# Redesigning a minibinder against a glycosyl transferase family 1 protein

The target is a glycosyl transferase family 1 domain-containing protein from Pseudomonadota.

Target sequence: MLPNLVTGFQGEPADIRDLQLPERYWLAVGTREPRKNIPWFVAAWQAARQQSPDVPELVLIGAPEHLPSELRAVHGLHFLNDLSDSQLHGVYRQAQRLWQPSYAEGFGLPVIEALSVGTPVAVASGSALDEITPAGSPRFSPTDSAALSQLMVQLASAPPEDPAPLKAWAAGYAEDAYRQRFNELLEELK

Starting minibinder: QDVSDLSLDEVERFLLLLTRKAATADRSALAQYGFLFYGTLARLRALGSSPRIRRIARRRTRAWRRTTAPTRRRIARAAARSRSR

Here is the predicted structure of the unmutated complex.
């Protein structure tokens, strides 16, 4: 269990050199659940890489067995699982951007986790993700792969974002998210 | 409402409720219940350091760890069975 994930990562990130990740990479979380929209997202990323060599490699947190077989050995695609909390912290922190392509999402924890360590995000529009994501963070339609590929090419050469406003957003959201969920569950005791 | 609006008995019942829900949770749900569990503990401790607050925190944390250990082990075993490629 990772009890501190909800309030952001605690302590120091691990040295992740043992994971043999590329120097630049984008990150996405979840391979198991169809609502995460990962096969669709990977296809758009592949198209973007064909258009621009600047598009970073992609790291997925999750087991490859949950994806269609043709996606399990794609060039530049990496799978990680069995990470400690400090390793996960390092992987989030070193990523150039976390992408959340979910078309239905109840929690949005990966977005808040990335922001908490200053890592920029981009999210599918039209769900609860809109509410937890800073207004200045990129949005994309979860059904328009060509537009997503164009955004990927654009963001591949974007300048680094200042991490401080991202961290501040995550801190404020964590308080609001706690309060909302606390009160929702309190109703069950009444 | 906030944690400060609850009696200590009510806070303890809330922590127990989270523990029961976490017992059968998958990875995503366990993270959500853990968020509330440890967030509630932090807020409880912020109310003060009375012996009763400390006892509740110790008692509930021990129960949480004991109750969620099978789920945490199941999740860890699934992750540790590396899908090497």
């Amino acid at each position: 269990m990772l009890p501190n994930l909800v309030t952001g990562f605690q302590g120091e990130p691990a040295d992740i050199r043992d994971l043999q990740l590329p120097e630049r990479y984008w990150l996405a979380v979840g391979t198991r659940e169809p609502r995460k929209n990962i096969p669709w997202f990977v296809a758009a990323w592949q198209a973007a890489r064909q258009q621009s060599p600047d598009v970073p490699e992609l790291v997925l947190i999750g087991a490859p067995e949950h994806l269609p077989s043709e996606l399990r050995a794609v060039h530049g695609l990496h799978f990680l699982n069995d990470l400690s909390d400090s390793q996960l912290h390092g992987v989030y922190r070193q990523a150039q951007r976390l992408w959340q392509p979910s078309y239905a999402e109840g929690f949005g924890l990966p977005v808040i986790e990335a922001l908490s360590v200053g890592t920029p995000v981009a999210v599918a529009s039209g769900s609860a993700l809109d509410e937890i994501t800073p207004a200045g963070s990129p949005r994309f339609s979860p059904t328009d792969s060509a537009a997503l590929s164009q955004l990927m090419v654009q963001l591949a050469s974007a300048p680094p974002e200042d991490p401080a406003p991202l961290k501040a957003w995550a801190a404020g959201y964590a308080e609001d998210a706690y309060r909302q969920r606390f009160n929702e569950l309190l109703e069950e005791l009444k | 409402q906030d944690v400060s609006d609850l009696s200590l008995d009510e806070v303890e019942r809330f922590l127990l409720l989270l523990t029961r829900k976490a017992a059968t949770a998958d990875r995503s749900a366990l993270a959500q219940y853990g968020f509330l569990f440890y967030g509630t503990l932090a807020r409880l401790r912020a109310l003060g350091s009375s012996p009763r607050i400390r006892r509740i925190a110790r008692r509930r944390t021990r129960a949480w760890r004991r109750t969620t250990a099978p789920t945490r082990r199941r999740i860890a075993r699934a992750a540790a069975r590396s899908r090497s490629r």

Every structure and binding effect described here is predicted by computation rather than measured.

Mutant 1. V3W replaces Val3, which sits in the binder's N-terminal loop against target Phe182. Predicted affinity is higher, and this mutant becomes the incumbent, the design on which further replacements are made. Trp3 keeps Phe182 and also reaches target Leu2 and Pro3. Its broad ring may bury more nonpolar surface, but the binder also shifts, bringing helix 2 against target Gly106 and Phe107, so the benefit need not be local.

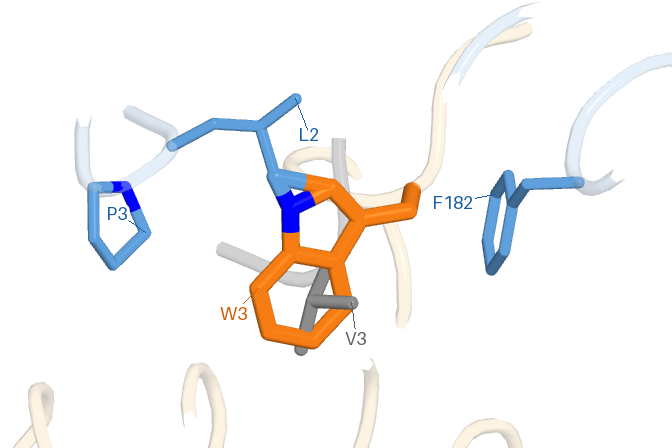
V3W near target Leu2, Pro3 and Phe182, with the old side chain gray, the new one orange and target residues blue. These views use one predicted model apiece and draw its polar contacts as dashes; the text follows the consensus of the predictions, so the two can differ.

Mutant 2. L17F changes a helix 1 leucine that touches target Leu189, and L30P changes a helix 2 leucine resting on target Glu131. Predicted affinity is far lower. No reliable bound arrangement emerges, so new contacts cannot be assigned. Proline lacks the backbone hydrogen needed for helical hydrogen bonding and could distort helix 2, although either replacement may be responsible.

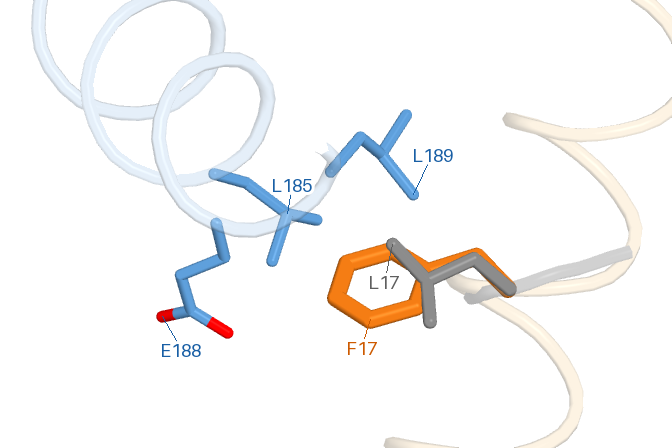
L17F beside target Leu185, Glu188 and Leu189.

Mutant 3. S4D alters a loop serine touching target Met1, while G39Y replaces a helix 2 glycine that grazes target Tyr178. The pair has lower predicted affinity than the incumbent. Asp4 forms a salt bridge with target Arg179, and Tyr39 lies against target Leu5, Thr7, Phe107 and Tyr178, hydrogen bonding to Glu175 and the Leu5 backbone. However, binder Leu30 and Ala31 leave target Glu131, and binder Arg72 leaves Ser127. The new contacts may come at the expense of that patch.

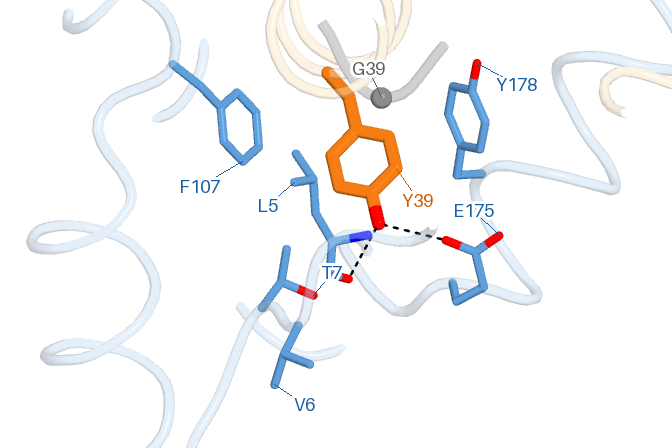
G39Y among target Leu5, Val6, Thr7, Phe107, Glu175 and Tyr178.

Mutant 4. Both replacements lie in helix 2: A31G removes a methyl group where the binder meets target Glu131, and R45A shortens an arginine with no persistent target contact. Predicted affinity comes out higher, and both join Trp3 in the incumbent. Gly31 only brushes target Phe107, Glu131, Ile132 and Tyr173, and Ala45 finds no lasting partner. Glycine might let the helix settle more comfortably, but the two effects cannot be separated.

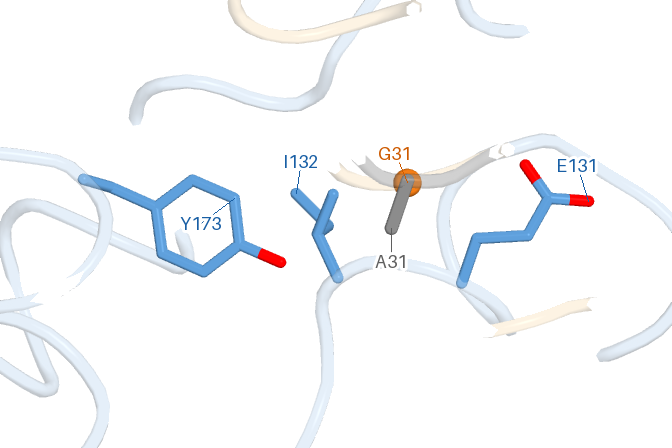
A31G with target Glu131, Ile132 and Tyr173.

Mutant 5. L30V and L44F exchange helix 2 leucines that contact target Glu131 and Leu2, respectively. The result is much lower predicted affinity, with no dependable placement of the binder. Valine suits helices less well than leucine and phenylalanine needs more room, so either could upset the fit.

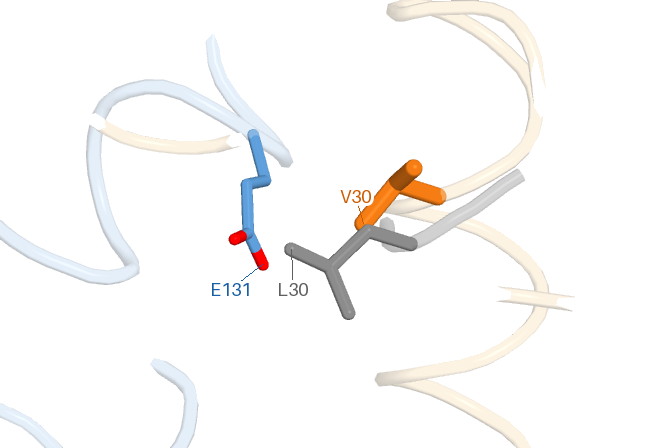
L30V next to target Glu131.

Mutant 6. W3F shrinks the loop tryptophan, which now touches target Leu2, Pro3, Asn4, Tyr178, Arg179 and Phe182. Q32H replaces a helix 2 glutamine in light contact with target Gly172, Tyr173 and Arg181. Predicted affinity falls far below the incumbent's. The modelled complex is too uncertain for contacts to explain why.

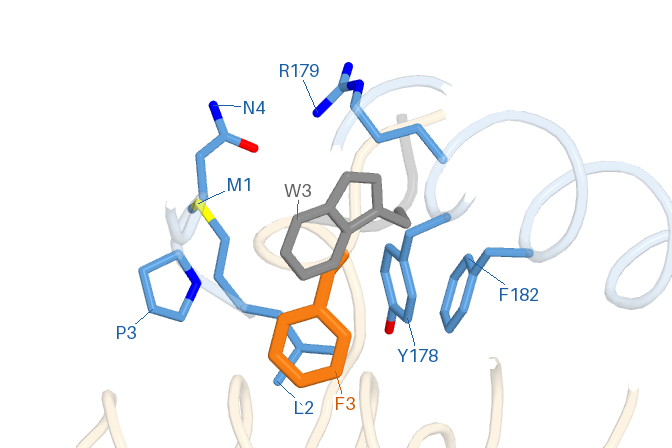
W3F with target Met1 through Asn4, Tyr178, Arg179 and Phe182.

Mutant 7. L17F now appears alone, replacing the helix 1 leucine against target Leu189. Predicted affinity is much lower, and the binder has no well-defined position on the target. This replacement is therefore damaging without Pro30. A rigid aromatic ring probably fits this site less well than leucine, even though both are hydrophobic.

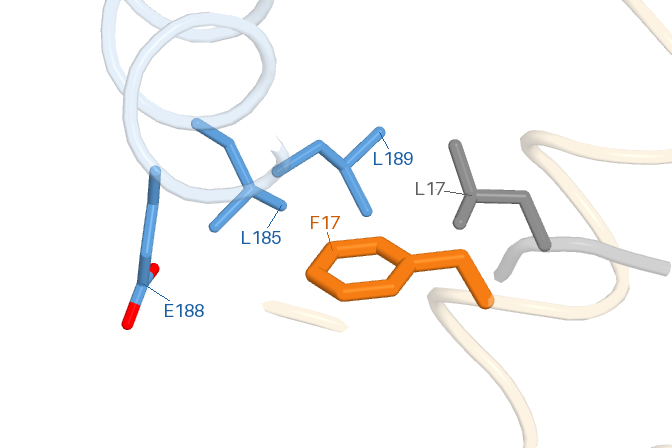
L17F and target Leu185, Glu188 and Leu189.

Mutant 8. Q32T replaces the helix 2 glutamine that skims target Gly172, Tyr173 and Arg181. This single change makes predicted affinity far lower and leaves no trustworthy bound structure. Glutamine's long, flexible polar side chain may matter more than its light contacts suggest, since neither threonine nor the histidine of mutant 6 reproduces its shape.

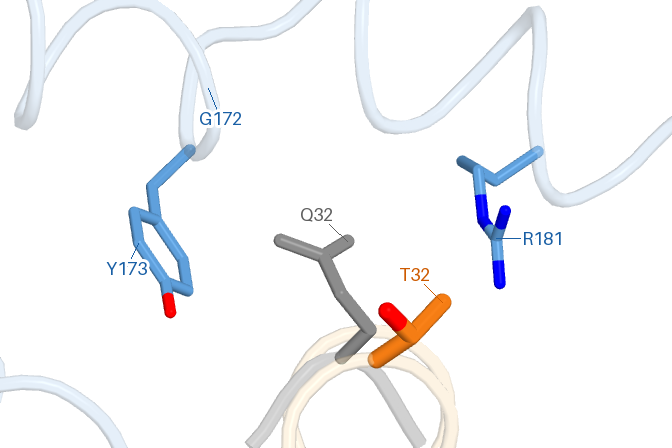
Q32T near target Gly172, Tyr173 and Arg181.

Mutant 9. R13L changes a helix 1 arginine at the fringe of target Leu189, and L36A trims a helix 2 leucine seated against target Tyr178 and Arg181. Together they give much lower predicted affinity, and the binding geometry is unresolved. Alanine could leave a hollow in the interface, though the loss of Arg13 may also contribute.

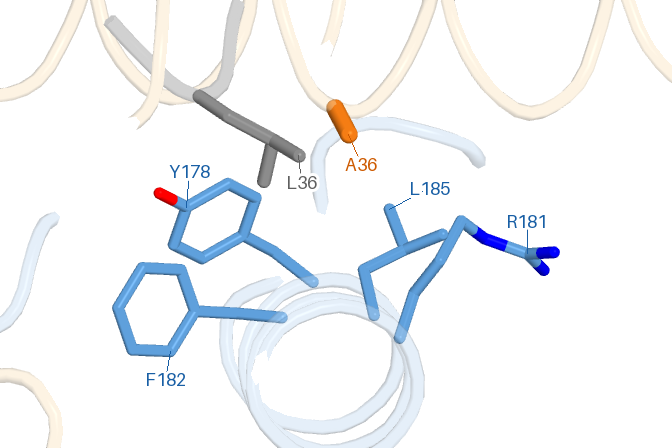
L36A facing target Tyr178, Arg181, Phe182 and Leu185.

Mutant 10. L47M replaces a helix 2 leucine touching target Leu2 and Pro3. R72S replaces a helix 3 arginine that lies along target Ser127 and Ala128 and forms a salt bridge with Glu131. Predicted affinity is far lower. Neither new residue holds a steady contact, and the binder shifts. Serine has neither the reach nor the charge to keep the salt bridge, a plausible cost alongside the lost leucine packing.

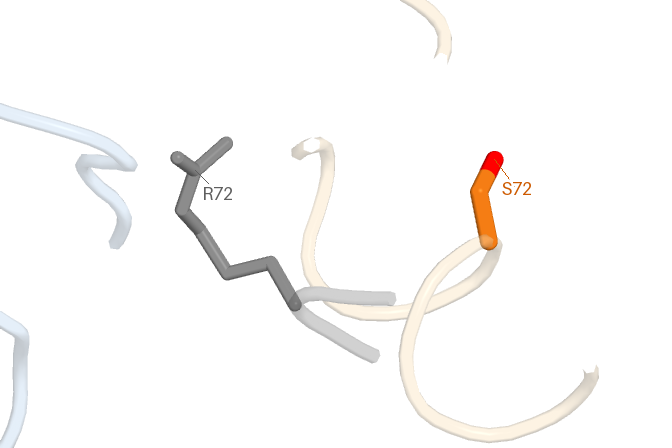
R72S, with no target residue close enough to be drawn.

Mutant 11. In the binder's loop, D2E lengthens an aspartate that grazes target Arg179, and W3V returns the tryptophan spanning target Leu2 to Asn4, Tyr178, Arg179 and Phe182 to valine. Predicted affinity is higher, making this the new incumbent. Val3 retains only target Phe182, which Glu2 also brushes, while binder Gln32 gains a hydrogen bond to the target Gly172 backbone. Helix 2 may be better seated, but the contacts do not settle which replacement helps.

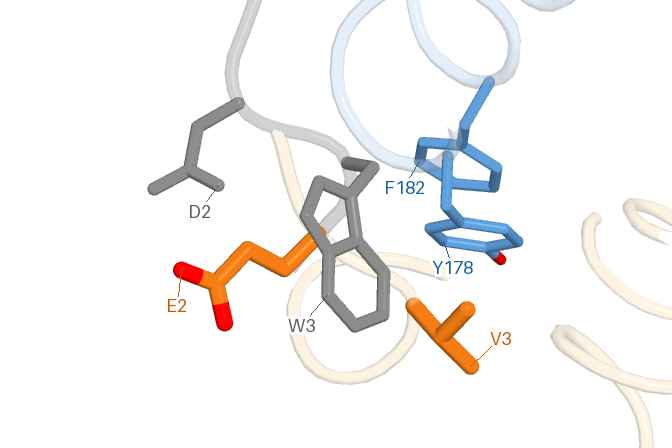
W3V and D2E with target Tyr178 and Phe182.

Mutant 12. Q1V replaces the binder's first residue, which touches target Leu186 and hydrogen bonds to Lys190 and, through its backbone, Asn183. L17F accompanies it, changing the leucine on target Leu189. This mutant has far lower predicted affinity. Val1 loses the Lys190 bond, while Phe17 spreads over target Leu185, Glu188 and Leu189. That added packing does not explain the drop, but mutant 7 points to Phe17 as the likely cause.

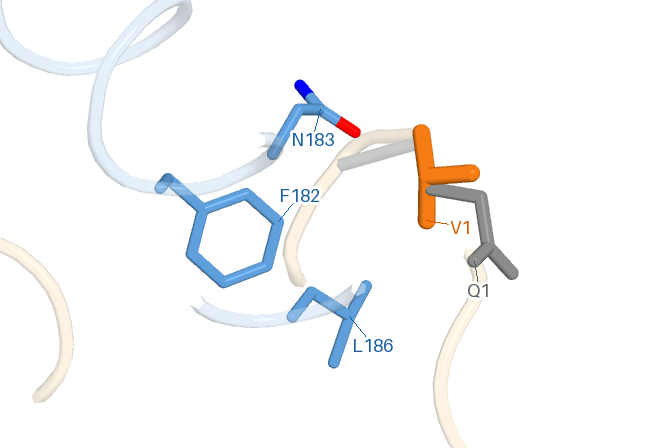
Q1V beside target Phe182, Asn183 and Leu186.

Mutant 13. Q1V alone replaces the glutamine that contacts target Asn183, Leu186 and Lys190. Predicted affinity is essentially unchanged, so the incumbent keeps Gln1. Val1 preserves the backbone bond to Asn183 and the contact with Leu186. The Lys190 bond thus appears dispensable, further implicating Phe17 in mutant 12.

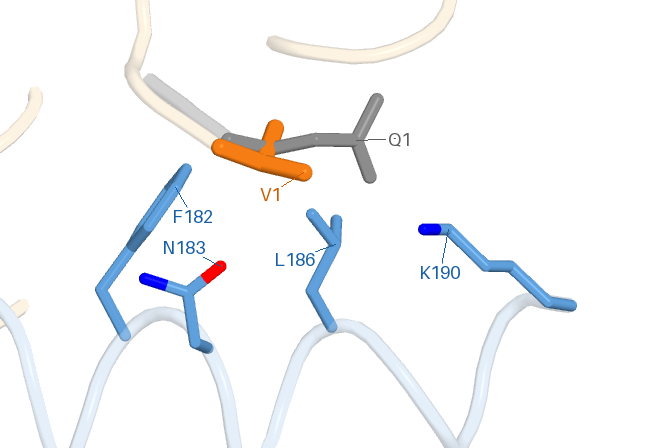
Q1V with target Phe182, Asn183, Leu186 and Lys190.

Mutant 14. E10I replaces a helix 1 glutamate just touching target Leu189, and G39S replaces the helix 2 glycine that skims target Leu2, Leu5 and Tyr178. Predicted affinity ends up much lower. Ile10 only grazes target Leu186 and Leu189, Ser39 meets target Val6 and Tyr178, and binder Arg72 loses target Ser127. As in mutant 3, a side chain at position 39 may displace the binder, though neither mutant isolates that effect.

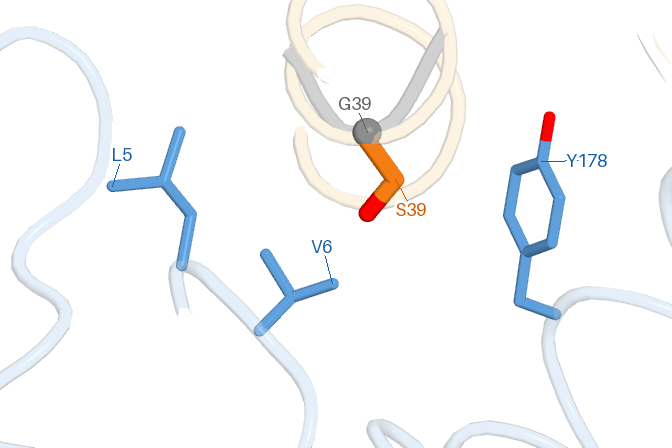
G39S near target Leu5, Val6 and Tyr178.

Mutant 15. Q1P changes the terminal glutamine beside target Asn183, Leu186 and Lys190. F35W enlarges a helix 2 phenylalanine nestled among target Phe107, Tyr173, Ala177 and Tyr178. Against the incumbent, predicted affinity is far lower. Pro1 keeps Leu186 but loses both hydrogen bonds, while Trp35 trades Ala177 for target Thr7 and bonds to the Tyr173 backbone. Binder Arg27 and Arg72 lose their packing against target Glu131 and Ser127, respectively. Either the larger ring or the lost Asn183 bond could be costly.

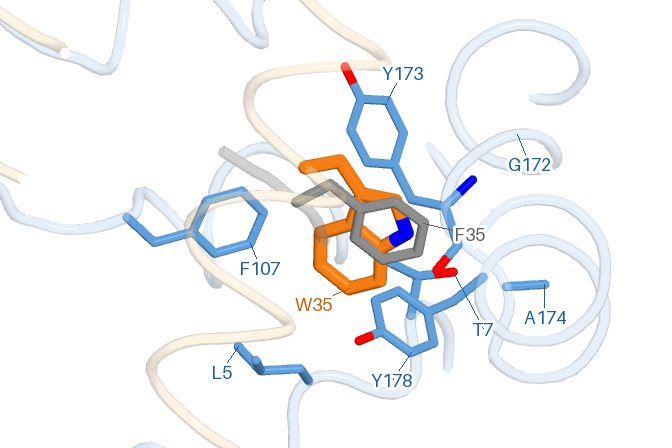
F35W among target Thr7, Phe107, Tyr173, Tyr178 and their neighbors.

Mutant 16. In helix 2, G31A restores alanine where glycine brushes target Phe107, Glu131, Ile132 and Tyr173, and A42D replaces an alanine against target Leu2. Predicted affinity is much lower. Ala31 meets Glu131, Asp42 leaves Leu2 for glancing contacts with target Asn4 and Leu5, and binder Gln32 loses its bond to target Gly172. Crowding at position 31 and a charge at a nonpolar contact are both plausible causes.

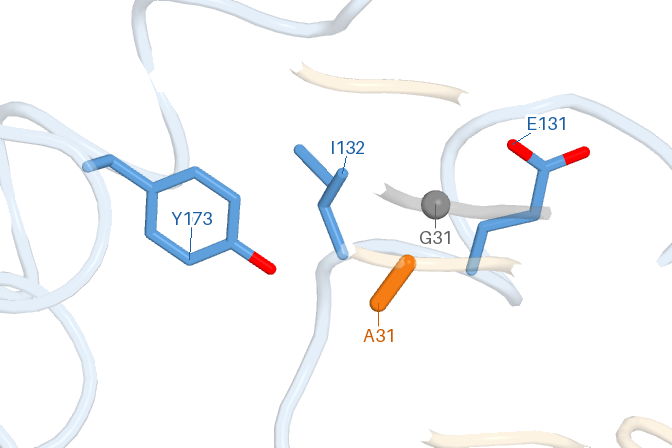
G31A with target Glu131, Ile132 and Tyr173.

The best design is mutant 11, whose predicted affinity is far higher than the starting design's and whose interface is modelled with confidence. It carries D2E, A31G and R45A, with position 3 back at valine.

Final minibinder: QEVSDLSLDEVERFLLLLTRKAATADRSALGQYGFLFYGTLARLAALGSSPRIRRIARRRTRAWRRTTAPTRRRIARAAARSRSR

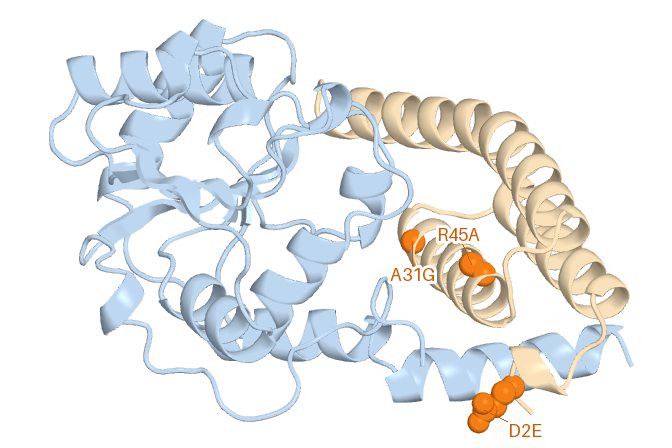
The final complex, with the target pale blue, the binder pale orange and side chains that differ from the start as orange spheres.

The predictions favor a binder that covers the target's C-terminal helix with hydrophobic side chains of matching size. Binder Val3, Leu6, Phe14 and Leu17 together cover target Phe182, Leu185, Leu186 and Leu189, while binder Phe35 and Leu36 meet target Tyr178. Binder Phe35 and Tyr38 also reach target Phe107.

Around this core, the modelled interface pairs positive side chains with target glutamates: binder Lys21 with Glu188, Arg43 with Glu175 and Arg72 with Glu131, which binder Arg27 and Leu30 also touch. Binder Gln32 and Thr40 supply hydrogen bonds to target Gly172 and Tyr178. Position 1 accepts glutamine or valine.

The clearest replacements to avoid, by predicted affinity, are L17F and Q32T. Paired replacements suggest, less firmly, keeping glycine at binder positions 31 and 39, leucine at 30 and 36, phenylalanine at 35, alanine at 42 and arginine at 72. Overall, the predictions favor preserving the fit of helix 2 and the contacts around target Glu131 over adding bulk to gain new ones.